User: The target is an integral membrane protein from Hyphomicrobiales.

Target sequence: MLRSNSRFSKMLRRASHAKRRGAFLLAAATGLGGAVLAPTPAFADFRVCNSTQNLVGVAIGYRTASGWVSEGWWRIEKSSCKTLIEGPLESRYYYLYAEDAASGGRWEGKVQMCVALTEFKIAGTNDCFARGFQRAGFQEYDTREQENWMVDLTDGPADNDTLTNSDASQ

Starting minibinder sequence: MKIKFGDFEIDFDIEKTKENGFGAKTINLIDEDGNRVRIQLRFWESDDGDVYVYVYVSRPKDEDDEDDYESYVEYIKL

Predicted complex (target, then binder):
């Protein structure tokens, strides 16, 4: 059985689902004495927030008419957010991969896509290594056709291990 | 600057790399058995001025399968 130090993915605590709240400002404002009819969020976008203590690099994957695309890096400082996709979301499913720059921990999933050493936008998911890229496992997010979506990266990955084999690197 | 990991030592100019906006270096080698080895370094800098070095070493395990490779990863804070 595999007993190496490699980690597949550590999502110790998934960020809460970035649910479309009917009221971005909360539908039921208790203690304020009344229902606040909050407008829908003004922005249609896909945002990622880093609620950890370290710099995080994020990549996003999505399907287009021309095939799969993976794109990165958004470097997100601790306690900050970035918009990865501006405007109405054109796909239902989006795929995220993230890594903690300090520890090497990862937010990942089972969908294999290509990433690159520096900023990138890659067409297709085949032959990553042969094309000079790396392979990473992306986590699928079903936006359920919401106009905006937010992912909160919390409790940074617990993976402090140095990757040892191909299994660890994906 | 010089960074050591395993049997490898790499020397590069971090300030010049940061000015060019790439923050990366790639080295291609042939090991003793004739296998291709690729060493890649990536540099990320935080707003606090910390610099993080990602070291990725990869080699193919099977020439007939372009995605069958092994790798070694190291994270270094400067």
């Amino acid at each position: 059985m595999l007993r190496s130090n490699s980690r597949f993915s550590k999502m110790l605590r998934r960020a809460s689902h970035a649910k479309r709240r009917g009221a971005f400002l909360l539908a039921a404002a208790t203690g304020l004495g009344g229902a606040v009819l909050a407008p829908t969020p003004a922005f249609a976008d896909f945002r990622v927030c880093n609620s950890t203590q370290n710099l995080v690099g994020v990549a996003i994957g999505y399907r287009t008419a021309s095939g799969w695309v993976s794109e990165g890096w958004w470097r997100i400082e601790k306690s900050s957010c970035k918009t990865l996709i501006e405007g109405p979301l054109e796909s239902r499913y989006y795929y995220l991969y993230a890594e903690d720059a300090a520890s090497g921990g990862r937010w990942e999933g089972k969908v294999q896509m290509c990433v690159a050493l520096t900023e990138f936008k890659i067409a297709g998911t085949n032959d990553c290594f042969a094309r000079g890229f790396q392979r990473a496992g992306f986590q699928e997010y079903d936006t359920r056709e919401q106009e905006n979506w937010m992912v909160d990266l919390t409790d940074g990955p617990a993976d402090n291990d140095t990757l040892t084999n191909s299994d660890a690197s994906q | 600057m010089k960074i050591k990991f395993g049997d490898f030592e790499i020397d590069f100019d971090i300030e010049k790399t940061k000015e060019n906006g790439f923050g990366a270096k790639t080295i291609n080698l042939i090991d003793e058995d004739g296998n291709r080895v690729r060493i890649q370094l990536r540099f990320w800098e935080s707003d606090d001025g910390d610099v993080y070095v990602y070291v990725y070493v990869s080699r193919p395990k099977d020439e007939d399968d372009e995605d069958d490779y092994e790798s070694y990863v190291e994270y270094i804070k400067l």

Reply: All structures and binding effects here are computed predictions, not experimental measurements.

User: What do the binder mutations D67E and Y72E do? D67 hydrogen-bonds to target D127 and R135, while Y72 has no stable contact.

Reply: The variant is predicted to bind much more weakly, so the starting design remains the current lead. The binder shifts, neither glutamate engages the target, and binder Y54 loses its hydrogen bond to target Q134. Either mutation could be responsible.

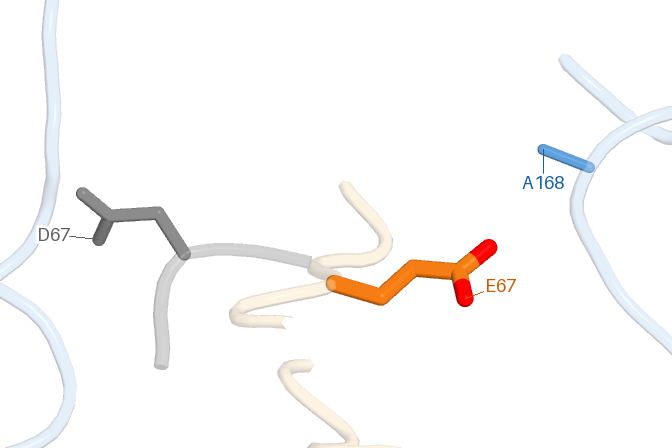
D67E near target A168, with the old binder overlaid on the new pose (old side chain gray, new orange, target blue). Throughout, dashed lines are the polar contacts of just the one model drawn; only those that persist from model to model count as bonds in the text.

User: What about T26I with D47K? T26 grazes target L117, and D47 lies against target E77, bonding through its backbone.

Reply: By the model, this variant is far less likely to bind. It has no reliable pose, so whether lysine relieves the like-charge pairing with E77 is unknown.

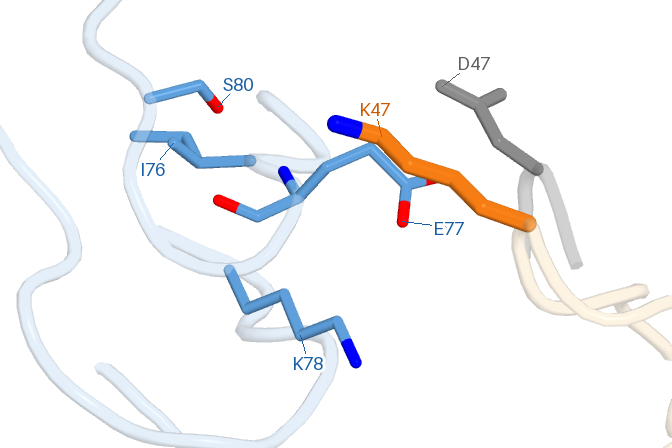
D47K overlaid on the earlier pose, near target I76, E77, K78 and S80.

User: And A24P with R42H? Both original residues touch target L117, and R42 forms a salt bridge with target E99.

Reply: Predicted binding is much weaker, with no dependable pose. Proline may disrupt the strand, and the shorter, mostly neutral histidine probably cannot replace the salt bridge.

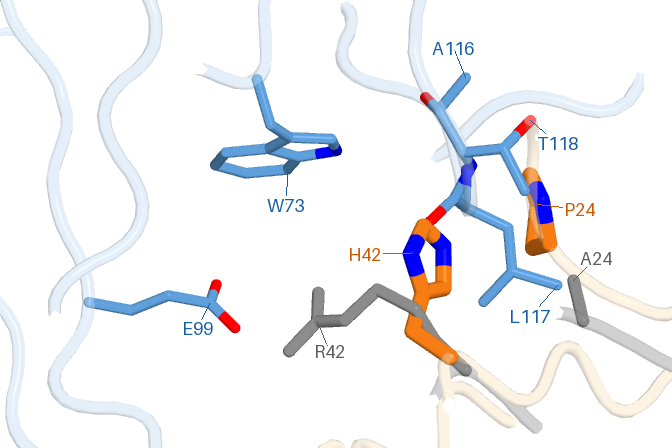
R42H and A24P overlaid on the earlier pose, near target W73, E99 and L117.

User: How does K25L with W44V fare? K25 brushes target L117, while W44 covers target G57, W73, R75, E99 and A101.

Reply: Binding becomes far less likely, and the model cannot place the binder confidently. Valine is probably too small for the surface tryptophan covers, though K25L may contribute.

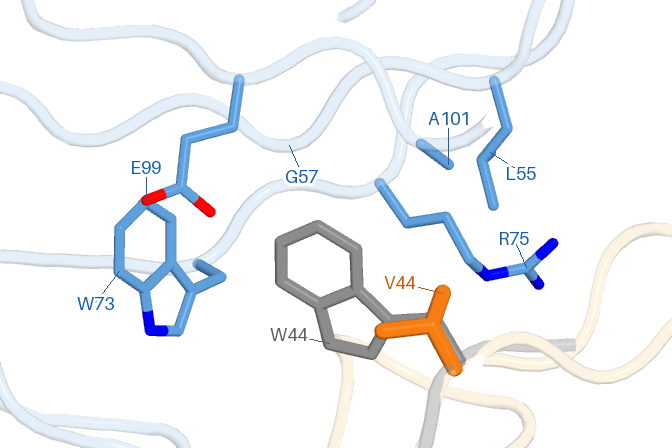
W44V with target G57, W73, R75, E99 and A101.

User: Suppose Y54K accompanies D67E. Y54 touches target L117 and hydrogen-bonds to Q134, and D67 bonds to target D127 and R135.

Reply: This variant is predicted to bind more tightly and becomes the current lead. K54 forms a salt bridge with target E99. E67 forms one with target R135 and hydrogen-bonds to the backbone of C128, F129 and A130, plausibly capping that short helix. D67E makes no such contacts alongside Y72E, so its effect seems to depend on context.

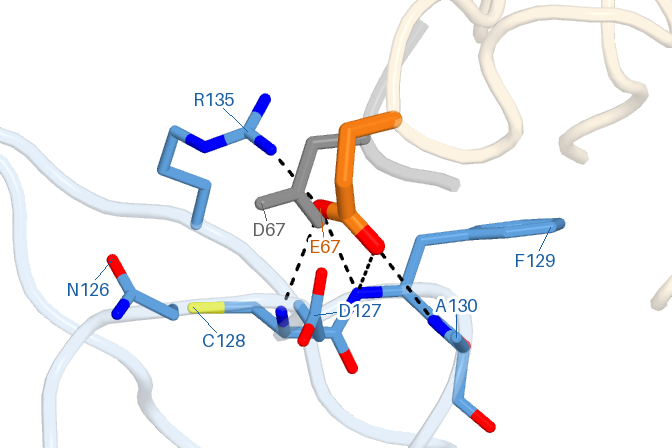
D67E with target D127, C128, F129, A130 and R135.

User: What happens with F22M and E66I? F22 has no lasting contact, and E66 only skims target F129 and A130.

Reply: The model predicts much tighter binding, and both mutations join the current lead. In an adjusted pose, M22 nestles against target W73, R75, T118 and E119, while I66 rests on F129 and A130. Binder R36 also reaches F129. Flexible methionine and nonpolar isoleucine probably bury more surface, though their shares cannot be separated.

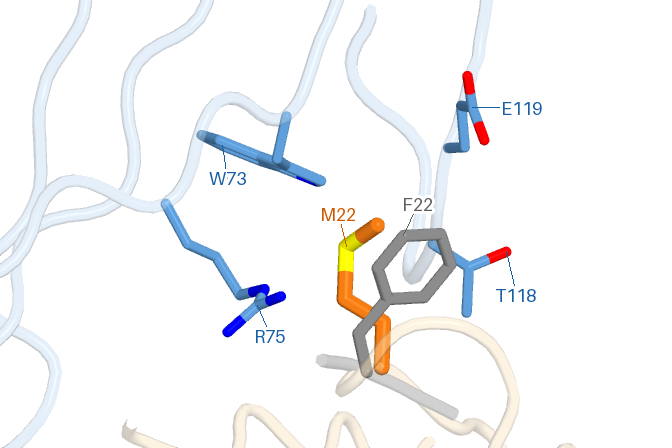
F22M with target W73, R75, T118 and E119.

User: And Q40F with V73E? Q40 touches target L117 and hydrogen-bonds to G132 and Q134, whereas V73 makes no regular contact.

Reply: This variant is predicted to bind much more weakly than the current lead. F40 still touches L117, but its ring cannot form those hydrogen bonds. Binder E73 gains a salt bridge with target R106, which apparently does not compensate.

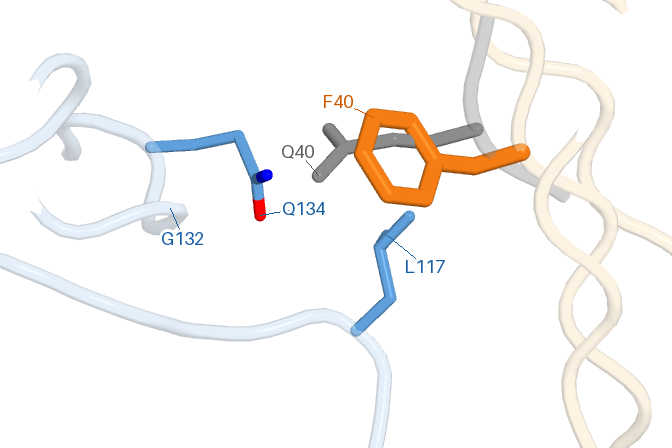
Q40F with target L117, G132 and Q134.

User: What about E67S with Y75F? E67 bonds to the target's C128–A130 helix, and Y75 hydrogen-bonds to target E99 and touches S103 and G104.

Reply: It is less likely to bind, by the model. S67 scarcely reaches A130, and F75 touches E99 and G104 but has no hydroxyl to bond with. Both losses may matter.

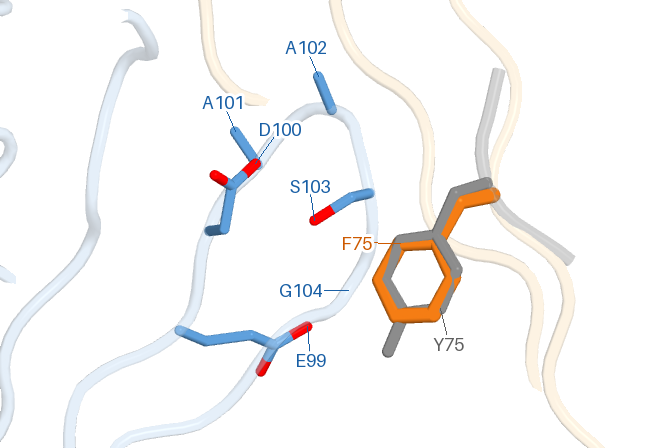
Y75F near target E99, S103 and G104, with the old binder overlaid on the new pose.

User: How about E45L with E67A? E45 bonds through its backbone to target R75, and E67 holds the target helix.

Reply: Much weaker binding is predicted. L45 keeps the backbone bond, but A67 loses contact and the binder shifts. That suggests the missing carboxylate at 67 is costly.

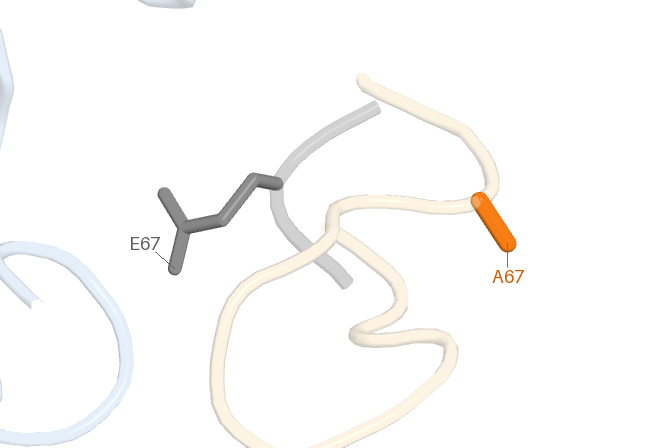
E67A with the old binder overlaid on the new pose and no target residue close enough to draw.

User: And D47T with E67N? D47 sits against the like-charged target E77, and E67 lies beside target D127 while bonding to the helix.

Reply: The model expects weaker binding. T47 retains its E77 contacts, and N67 bonds to target D127 and R135 but not to the helix backbone. Removing both like-charge pairings apparently fails to offset that loss.

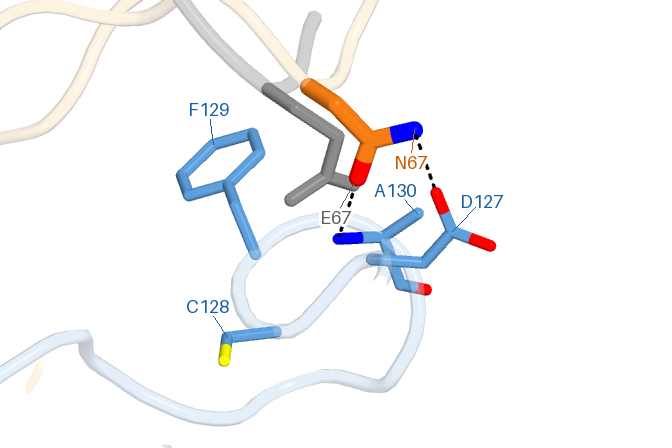
E67N with target D127, C128, F129 and A130.

User: What does E67I with Y72H do? E67 bonds to the target helix, while Y72 has no stable contact.

Reply: By the model, binding is far less likely. Neither new residue engages the target, and binder R38 loses its bond to target F129. Isoleucine's side chain cannot accept hydrogen bonds, a likely cause, although Y72H may contribute.

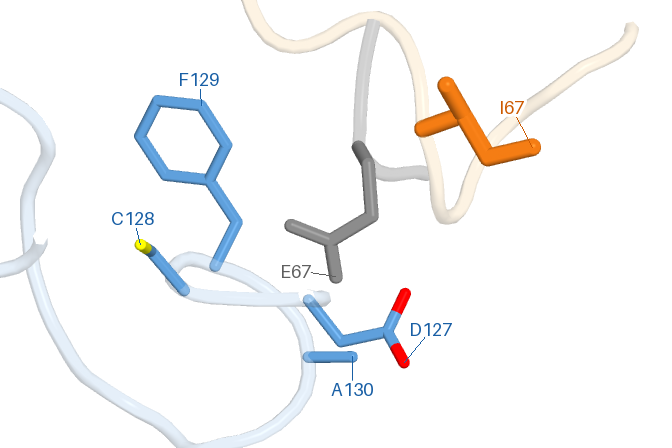
E67I with target D127, C128, F129 and A130.

User: What about K54R with Y69H? K54 pairs with target E99, and Y69 lies on target F129, Q134 and R135, hydrogen-bonding to the latter two.

Reply: This variant is predicted to bind more weakly. R54 preserves the salt bridge, but H69 loses contact and binder R38 leaves F129. The smaller ring is the likelier culprit.

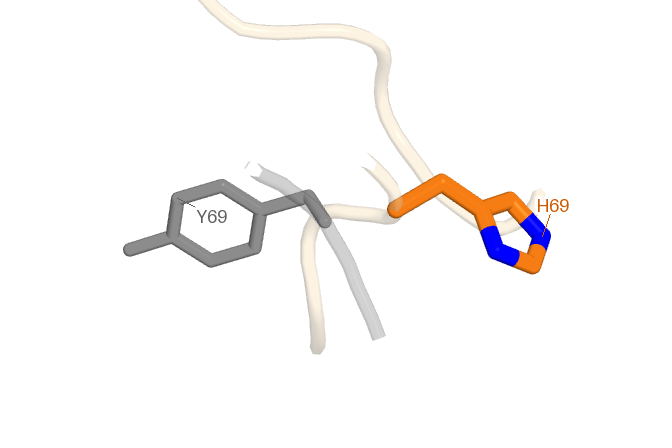
Y69H with the old binder overlaid on the new pose and no target residue close enough to draw.

User: And Y69P with Y75W? Y69 spans target F129, Q134 and R135, while Y75 meets target E99, S103 and G104.

Reply: Predicted binding weakens sharply. W75 still bonds to E99 and touches G104, but P69 retains only F129. Proline probably hurts by removing hydrogen bonds and distorting the strand.

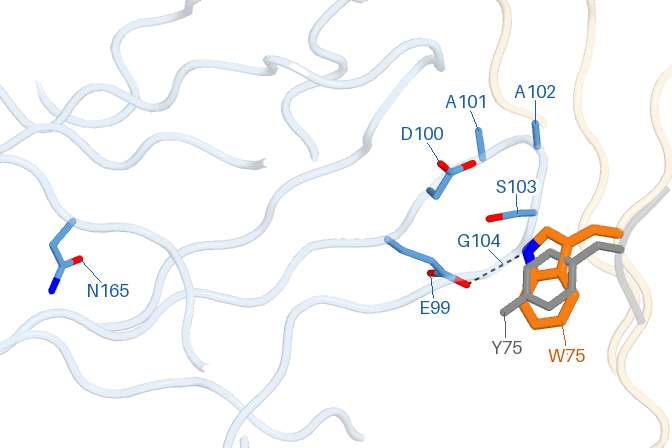
Y75W with target E99, S103 and G104.

User: How does E67F with Y69I fare? The original residues both touch target F129 and bond to R135.

Reply: The model finds it less likely to bind. Neither replacement holds a contact, suggesting that this patch needs hydrogen-bonding groups as well as nonpolar bulk.

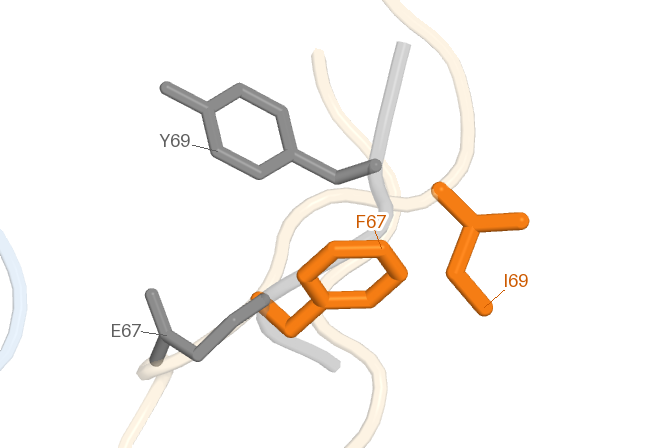
E67F and Y69I with the old binder overlaid on the new pose and no target residue close enough to draw.

User: What about Y52F with P60I? Y52 rests on target L55, A101 and A102, and P60 on target F129.

Reply: It is predicted to bind more weakly. F52 keeps the same partners, but I60 leaves F129 and binder E67 loses its bond to target C128. Proline's rigidity may help position the loop that follows it.

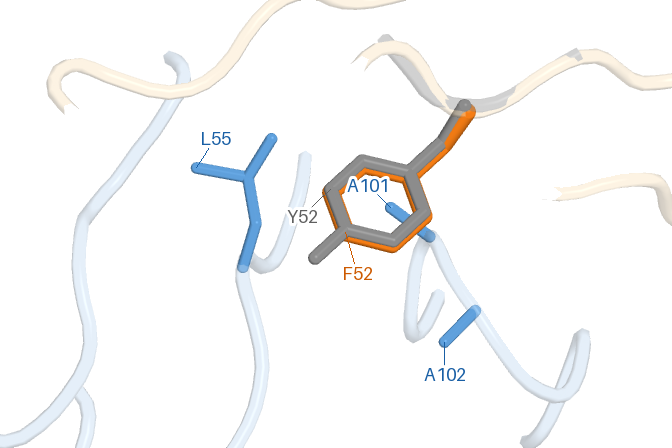
Y52F near target L55, A101 and A102, with the old binder overlaid on the new pose.

User: And E67Q with S71L? E67 bonds to the target helix, and S71 to target Q134.

Reply: Binding is less likely, by the model. Neither new residue stays in contact. Glutamine matches glutamate in length, so charge may matter at 67, though S71L also removes a hydrogen bond.

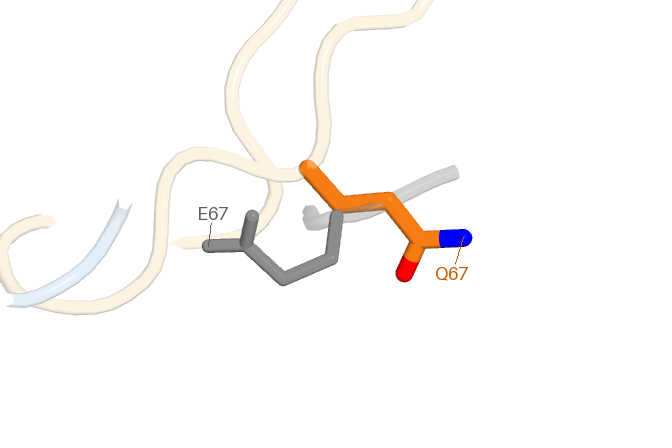
E67Q with the old binder overlaid on the new pose and no target residue close enough to draw.

User: Which design comes out best, and what does this target want?

Reply: The current lead, carrying F22M, Y54K, E66I and D67E, is predicted to bind much more tightly than the starting design, with a confidently modelled interface.

Final sequence: MKIKFGDFEIDFDIEKTKENGMGAKTINLIDEDGNRVRIQLRFWESDDGDVYVKVYVSRPKDEDDIEDYESYVEYIKL

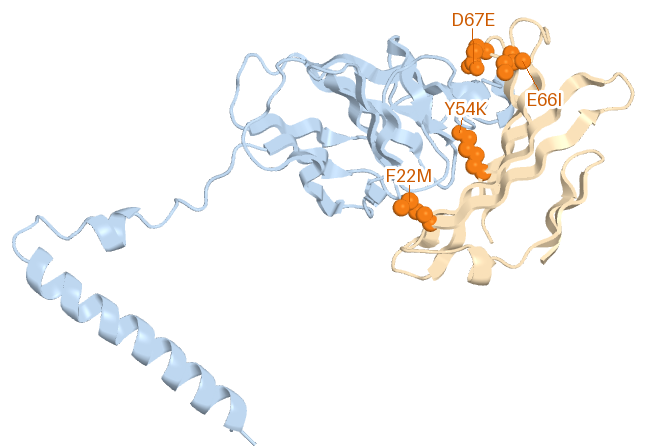
The final complex, with the target pale blue, the binder pale orange and the changed side chains as orange spheres.

Around the target's F129 helix and Q134, the predictions favor nonpolar packing from binder I66 and P60, combined with hydrogen bonds from R38, Q40, E67, Y69 and S71. Every variant that replaces E67 or Y69 is predicted to bind more weakly, although each carries a second mutation.

Near target E99, they favor positive side chains at binder positions 42 and 54 and a hydrogen-bond donor at 75. The surface around target W73 and R75 suits the binder's broad W44 and flexible M22, while its aromatic Y52 covers target L55, A101 and A102.

They disfavor shrinking W44, introducing prolines into the contacting strands and trading hydrogen-bonding side chains for purely nonpolar ones. A nearby like charge is not reason enough to remove an acidic residue that makes useful bonds.